# Fitting a minibinder to a NifU domain

The surface this binder covers is mostly helical, with aromatic and small nonpolar side chains, several charged ones, and a loop bearing a proline and a phenylalanine. It belongs to a bacterial target, the NIF system FeS cluster assembly NifU C-terminal domain-containing protein.

Target sequence: MVEETQFGSADSPQDDFVSRVRAALEQVRPYLQMEGGDVEMVEVVGRDVKVRLLGACSGCPFSTYTLKVGIEQTLRKEIPEFGNLIEVK

The starting binder, 93 residues in three helices: SRVDRELRRIDREARRAAMRILRLIAREVARPRAARRRIERLLREAERFVRRELRRARDPRVRRYLRMLRREFAAIARAHRFLAELVDRKDAQ

Predicted complex (target, then binder):
Amino acid sequence: MVEETQFGSADSPQDDFVSRVRAALEQVRPYLQMEGGDVEMVEVVGRDVKVRLLGACSGCPFSTYTLKVGIEQTLRKEIPEFGNLIEVK
Amino acid sequence: SRVDRELRRIDREARRAAMRILRLIAREVARPRAARRRIERLLREAERFVRRELRRARDPRVRRYLRMLRREFAAIARAHRFLAELVDRKDAQ
Repeated sequence: MVEETQFGSADSPQDDFVSRVRAALEQVRPYLQMEGGDVEMVEVVGRDVKVRLLGACSGCPFSTYTLKVGIEQTLRKEIPEFGNLIEVK
Repeated sequence: SRVDRELRRIDREARRAAMRILRLIAREVARPRAARRRIERLLREAERFVRRELRRARDPRVRRYLRMLRREFAAIARAHRFLAELVDRKDAQ
């Protein structure tokens, strides 16, 4: 699949936002992977970030929701202009 | 069956407890330190509920479900602590 992270030579404010989102997600991925999950950045629209949660522990819906909330908290803390975290299937 | 009814009761109580905790986590995004004691107290209460039900339960299906719930609440506690520590580390920068 085509990676959308390749954005020309422009150093726009949107490119900086996407890079900071990616960096923040990378900070939480080791913990998610240790718990049997992962996260994938699907799309960034304005200040909203669409993610897909992967692999979540079998039969553990509550811990999956906690991870989603925790990811959102991390993004809001590190990226003041962050909008909404949107989970996609 | 009686076992199915018992599983549904335990599931309802566990879901109610989990949602109270998760709403606090989600609502306290701006002030995670202020919410930590409440979240930790509610987690202790949920773990106590599961422990009490495990002492009473005889049916293997019910016991297996309760052990899964114990693991879930433990996982919520670990996730909360990890993310709270991550946030605290960023505040110190």

All structures here are computed, and every verdict on binding is a prediction from a modelled interface, not a measurement. Each round makes one mutation in the working design, the best binder so far, and is compared with it.

## Along the third helix

Round 1 makes L83H in the binder's third helix, where Leu83 rests against target Gly70. Would swapping the working design for this variant improve our binder?

Prediction: No, a setback, so leucine stays. The variant cannot be placed confidently on the target. Glycine leaves a shallow spot on a helix, which a nonpolar leucine probably covers better than a polar ring.

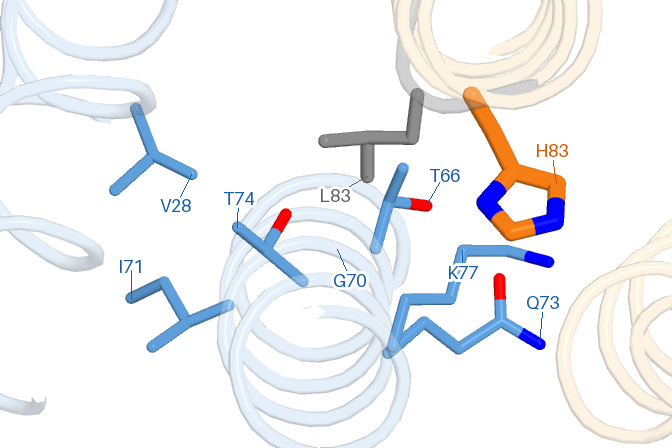
L83H, with the old side chain in gray, the new one in orange and target residues, including Gly70, Gln73 and Thr74, in blue. The close-ups each come from a single predicted structure, whose polar contacts are dashed; the text follows the consensus of the predictions, so the two can differ.

Next door, binder Phe82 lies against target Tyr31. If F82L is made in round 2, would you call the result a stronger or weaker binder?

Prediction: Weaker, and no reliable bound arrangement emerges. Leucine is also hydrophobic, so the loss suggests that the size or flat face of the ring matters beside the tyrosine.

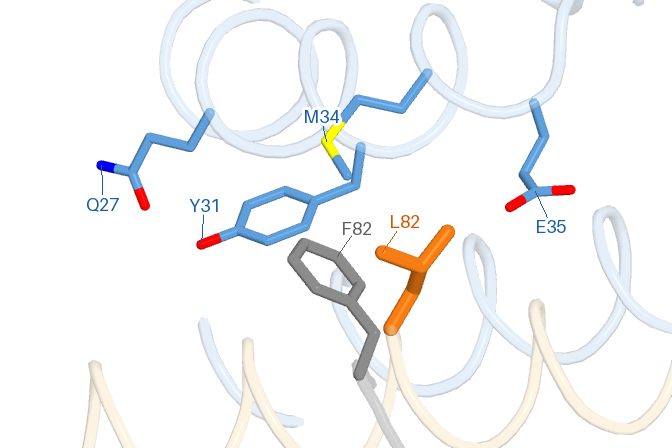
F82L beside target Gln27, Tyr31, Met34 and Glu35.

Round 3 tries M68S at binder Met68, which has no lasting contact with the target. Would it hurt the binder's grip?

Prediction: No, binding should hold steady. Serine makes no lasting contact either, so little seems to be at stake in this arrangement. The starting sequence remains the working design.

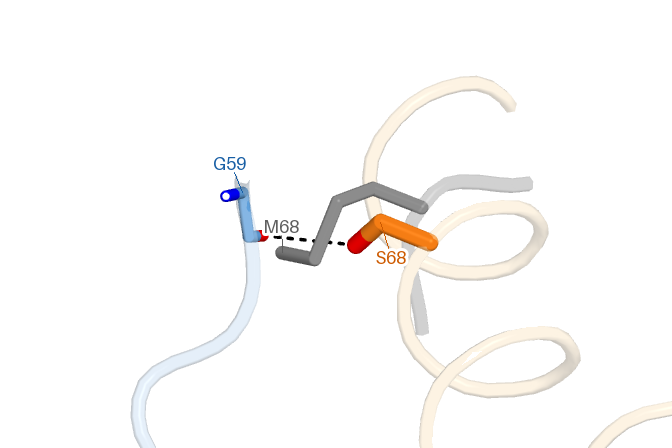
M68S near target Gly59.

## The first loop and second helix

Binder Arg31 sits in the loop after the first helix, clear of the target. Round 4 makes R31G. Would you keep it or drop it?

Prediction: Keep it; binding improves greatly, and R31G enters the working design. The glycine also stays off the target, but contacts shift elsewhere. Binder Met19 now meets target Tyr65, and binder Met68 and Glu72 reach target Pro61, while binder Ala79 loses its packing and backbone hydrogen bond with target Tyr31. Glycine allows backbone angles that other residues resist, which may let the helices settle differently.

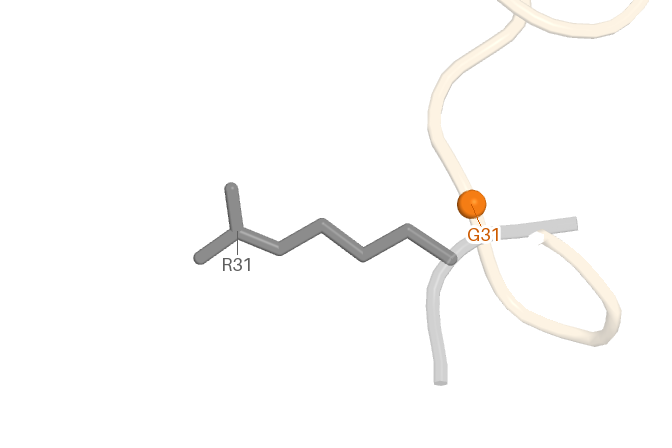
R31G, with no target residue close enough to draw.

Round 5 reverses a charge with R38E in the second helix, where binder Arg38 has no regular partner on the target. Is this variant worth pursuing?

Prediction: No, it binds far worse. The glutamate stays out of the interface, yet binder Met19 leaves target Tyr65 and binder Met68 leaves target Cys60 and Pro61. New hydrogen bonds to target Ser63 and Tyr31 do not compensate. The effect appears indirect, and the contacts do not reveal its cause.

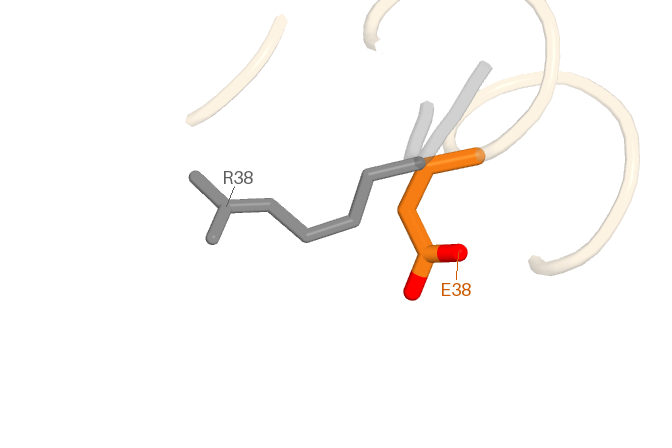
R38E, with no target residue within drawing range.

## Around the target's loop

Binder Leu69 only grazes target Pro61 and Phe62. Would trading the working design for round 6's L69D be an improvement?

Prediction: No, a large setback, with no trustworthy model of the complex. Aspartate may be costly to shield from water beside these nonpolar rings, and it is also a poorer helix former.

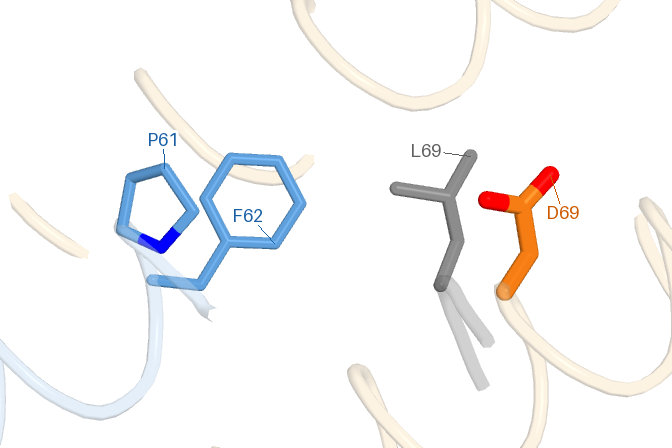
L69D next to target Pro61 and Phe62.

On the first helix, binder Ala14 makes only glancing contact with target Phe62. Would A14E, in round 7, give a stronger or weaker binder?

Prediction: Much weaker. The binder finds no convincing position on the target. Perhaps a longer, charged side chain crowds the approach to the phenylalanine or disturbs the binder's own helix packing.

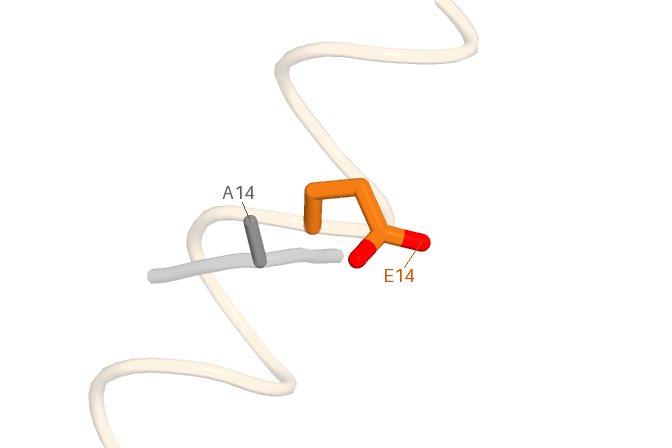
A14E, with no target residue near enough to appear.

## The faces of the first and third helices

Binder Arg78 lies against target Glu35 and forms a salt bridge with it. Would round 8's R78W loosen the binder's hold?

Prediction: Yes, it would weaken binding. Tryptophan finds target Tyr31 and Met34, and binder Arg89 gains a hydrogen bond to target Gln27, but the salt bridge is gone and binder Leu83 leaves target Gly70. The new packing apparently does not repay those losses.

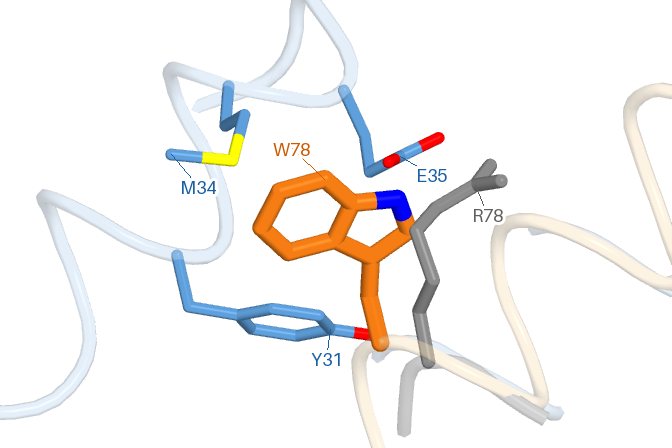
R78W with target Tyr31, Met34 and Glu35.

Round 9 makes R78L, replacing the same partner of target Glu35 with a smaller hydrophobic residue. Would you keep this one or drop it?

Prediction: Drop it; binding suffers badly, and the binder's placement becomes uncertain. Leucine cannot pair with the glutamate, and it probably lacks the broad surface that lets tryptophan partly compensate.

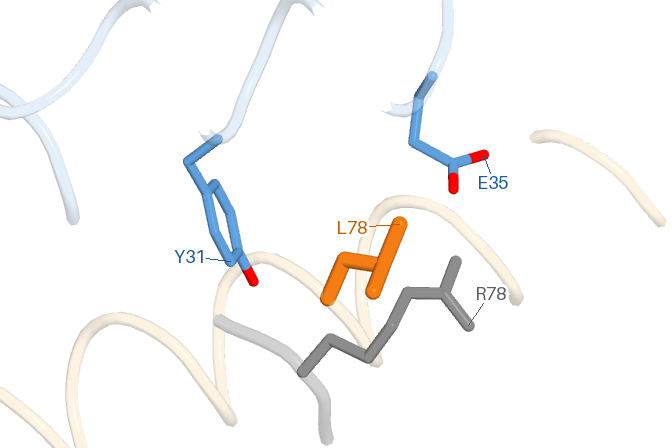
R78L facing target Tyr31 and Glu35.

In the working design, which carries R31G, binder Met68 nestles against target Cys60 and Pro61. Is M68N, in round 10, worth pursuing?

Prediction: No, it binds worse. Asparagine keeps no stable contact, and binder Glu72 loses its packing with target Pro61 and Ser63, along with its hydrogen bond to the backbone of target Phe62. The long methionine may hold this stretch of helix against the loop.

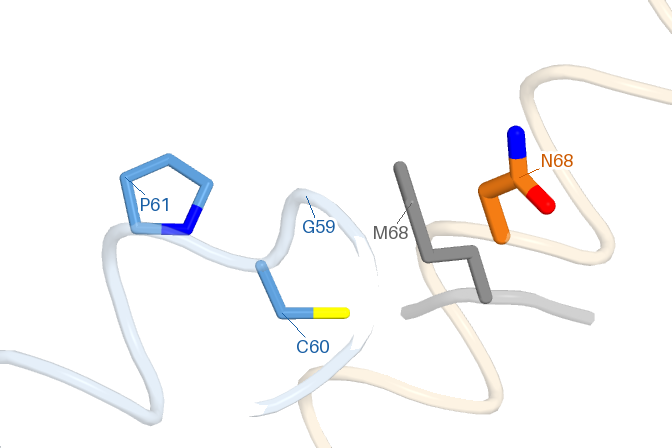
M68N beside target Gly59, Cys60 and Pro61.

Round 11 brings back M68S, this time removing a methionine that touches target Cys60 and Pro61. Would switching to this variant improve matters?

Prediction: No, a severe setback. Serine does not engage the loop, binder Glu72 slips off target Pro61, and binder Leu83 and Leu86 part from target Gln73 and Lys77, respectively, although contacts form with target Tyr31 and Thr66. The mutation that is neutral in round 3 is now costly, probably because R31G has brought the methionine into the interface.

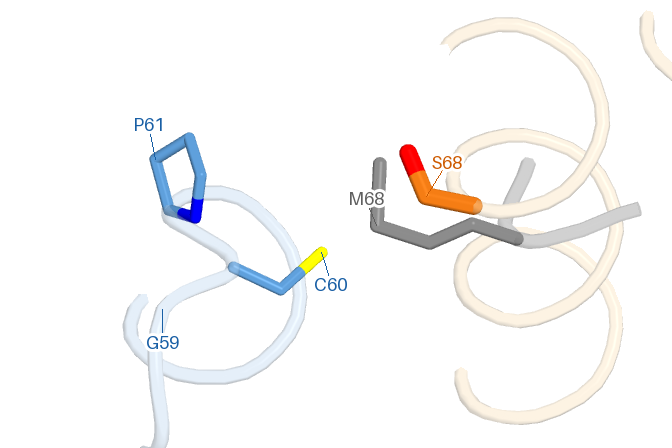
M68S alongside target Gly59, Cys60 and Pro61.

Binder Leu83 currently touches target Gly70 and Gln73. With L83E in round 12, would you expect a stronger or weaker binder?

Prediction: Far weaker, with no dependable bound structure. As with histidine earlier, a polar replacement fares poorly. A charge pressed against the target's helix would likely give up water and get little in return.

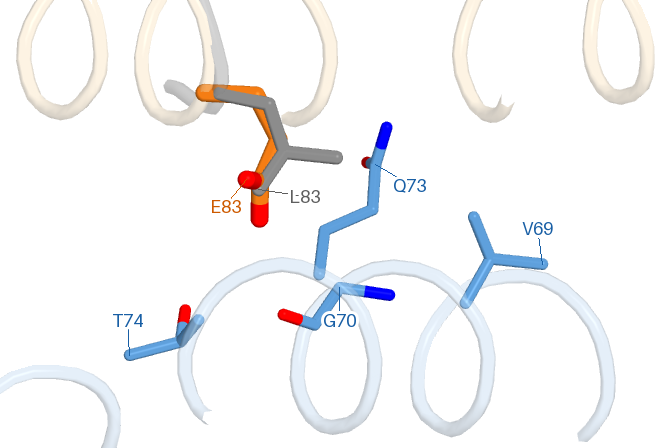
L83E among target Val69, Gly70, Gln73 and Thr74.

Round 13 makes R15Y on the first helix, where binder Arg15 leans on target Phe62. Would the grip suffer?

Prediction: Yes, binding would weaken sharply, and the complex cannot be modelled with confidence. An aromatic neighbour does not always call for another ring. Arginine can bend to lie along a phenylalanine, whereas the stiffer tyrosine may not fit.

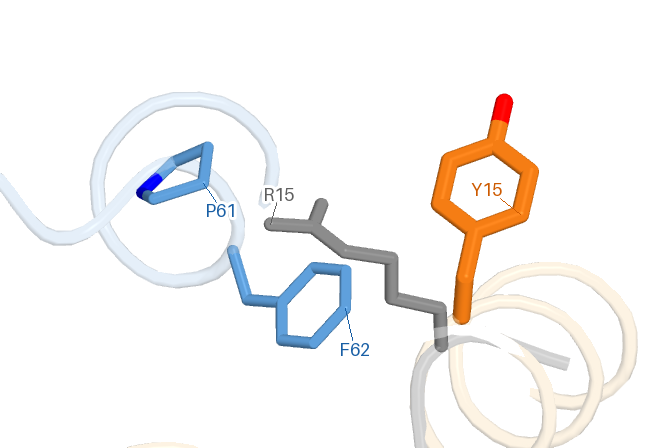
R15Y near target Pro61 and Phe62.

Round 14 makes R78K, exchanging one positive residue for another at the salt bridge to target Glu35. Is it worth taking further?

Prediction: No, it binds much worse. Lysine retains both the packing and the salt bridge, so the contacts do not explain the drop. Taken with tryptophan and leucine, it suggests that arginine's reach or flat guanidinium group matters beyond its charge.

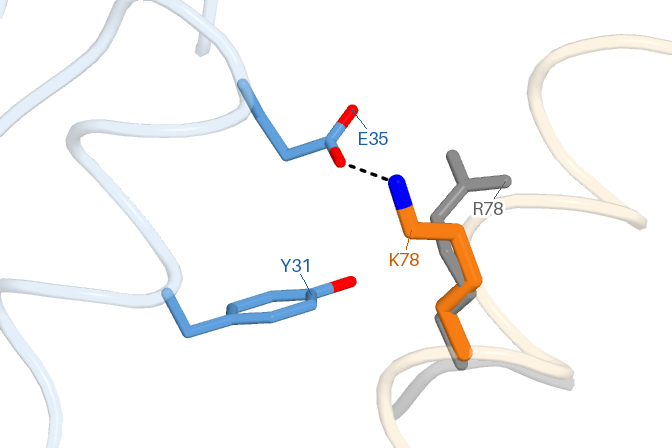
R78K opposite target Tyr31 and Glu35.

Binder Ala79 just brushes target Tyr31 and Thr66. Would replacing the working design with round 15's A79L give us a better binder?

Prediction: Yes, a large improvement, making R31G+A79L the working design. Leucine presses against target Tyr31, Thr66 and Val69, probably filling a largely nonpolar hollow that alanine leaves open. That seems to outweigh binder Leu22 losing target Thr66 and binder Leu83 losing target Gly70.

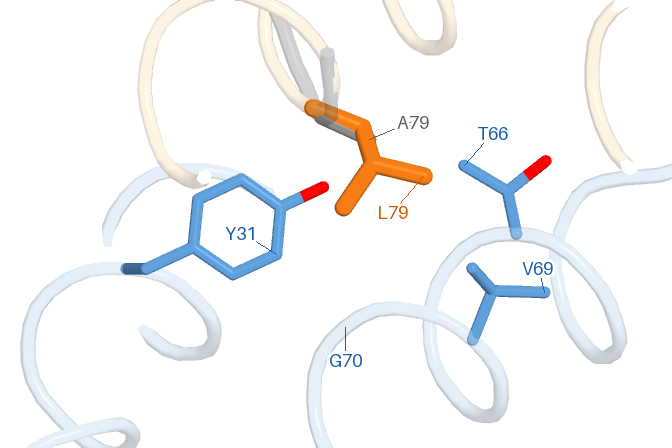
A79L with target Tyr31, Thr66, Val69 and Gly70.

Binder Leu83 now rests on target Gln73 alone, and round 16 tries L83H in this setting. Is the result stronger or weaker?

Prediction: Weaker. Histidine keeps the contact and adds a hydrogen bond to target Gln73, and binder Leu22 and Ile25 gain contacts too. However, binder Ala26 leaves target Gln73, and binder Asp91 loses its salt bridge to target Lys77. A new hydrogen bond may merely replace one made with water, and nonpolar leucine still appears the better fit.

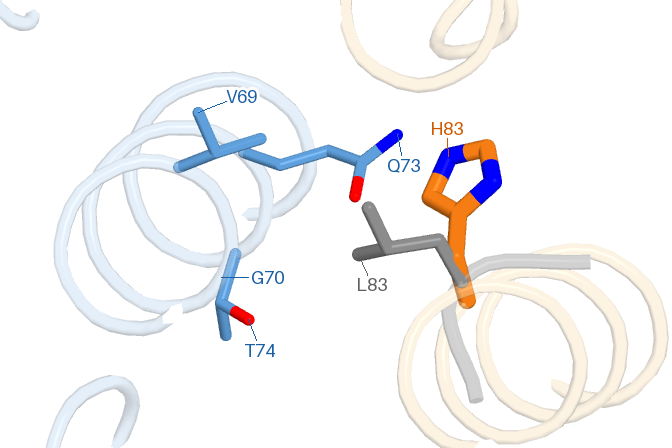
L83H beside target Val69, Gly70, Gln73 and Thr74.

## The first loop and the third helix's contacts

Binder Pro32 follows the introduced glycine and makes no sustained contact with the target. Round 17 makes P32D. Would you keep it or drop it?

Prediction: Keep it; binding improves, and the working design becomes R31G+P32D+A79L. Aspartate also stays off the target. Binder Leu22 gains target Val69 and binder Val29 forms a backbone hydrogen bond with target Lys77, while binder Ala26 and Glu72 release target Gln73 and Cys60, respectively. Removing proline's constraint may let the end of the first helix adjust.

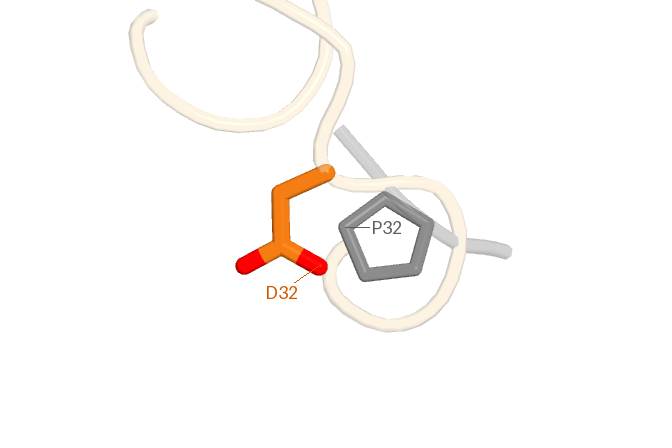
P32D, with no target residue close enough to show.

Binder Ile76 has only a light touch on target Phe62 and Thr66. Would trimming it with I76V, in round 18, hurt the grip?

Prediction: No, binding should stay about level. Valine sits against target Phe62, and these similar branched side chains seem interchangeable here. The working design keeps isoleucine.

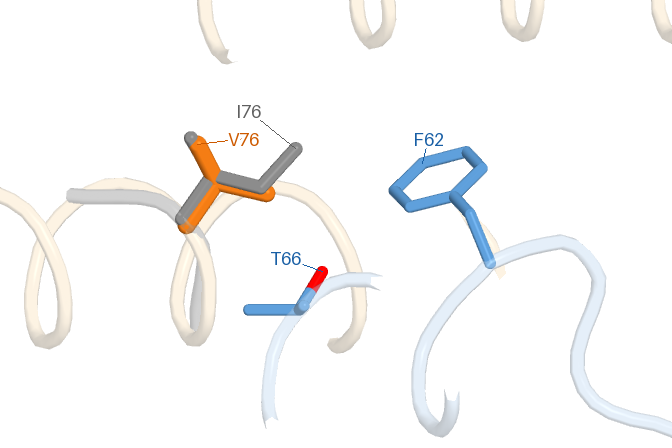
I76V near target Phe62 and Thr66.

Binder Lys90 lies along target Lys77 and Glu78, forming a salt bridge with the latter. Is round 19's K90E worth pursuing?

Prediction: Not for binding; it is essentially unchanged, so lysine stays. Glutamate touches the same residues but puts a like charge near target Glu78. Binder Glu72 regains target Cys60, and binder Val29 loses its hydrogen bond to target Lys77. Water may screen the charges at this edge, or target Lys77 may offset the repulsion.

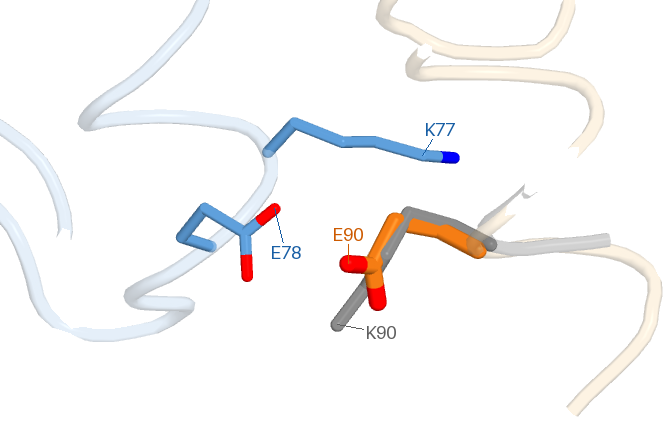
K90E with target Lys77 and Glu78.

## The whole interface

The best design is R31G+P32D+A79L, predicted to bind far better than the start, with a confidently modelled interface.

Its sequence: SRVDRELRRIDREARRAAMRILRLIAREVAGDRAARRRIERLLREAERFVRRELRRARDPRVRRYLRMLRREFAAIARLHRFLAELVDRKDAQ

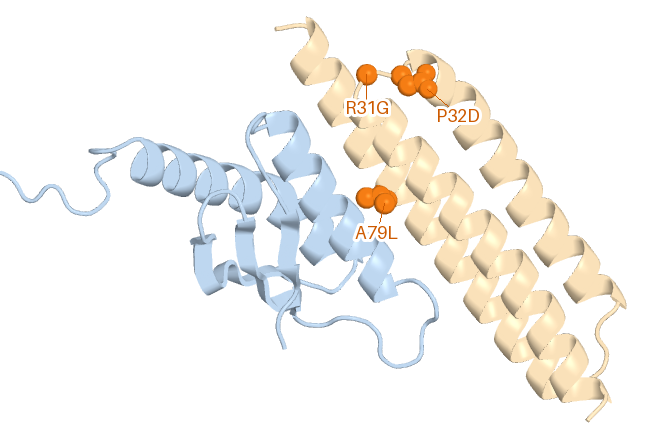
The final complex, with the target pale blue, the binder pale orange and the side chains changed by R31G+P32D+A79L as orange spheres.

What, then, does this target want? At its loop, the predictions favor binder Arg15, Ala18 and Leu69 around target Phe62, a small alanine at binder position 14, and a long, nonpolar Met68 against target Cys60 and Pro61. Binder Glu72 hydrogen-bonds to the backbone of target Phe62 and Ser63, although no round tests it directly.

Across the target's helices, they favor binder Leu79 against target Tyr31, Thr66 and Val69, aromatic Phe82 against target Val28 and Tyr31, Leu83 against target Gln73, and specifically arginine at position 78 for target Glu35. Binder Met19, Leu22, Val29 and Leu86 add nonpolar contacts, also untested. Away from the target, they favor Gly31 and Asp32 in the binder's loop and retaining its Arg38.

The predictions argue against acidic residues at binder positions 14, 38, 69 and 83, short polar ones at 68, tyrosine at 15, leucine at 82 and histidine at 83. They tolerate valine at 76 and a charge reversal at 90, so the modelled contacts are not all equally important to preserve.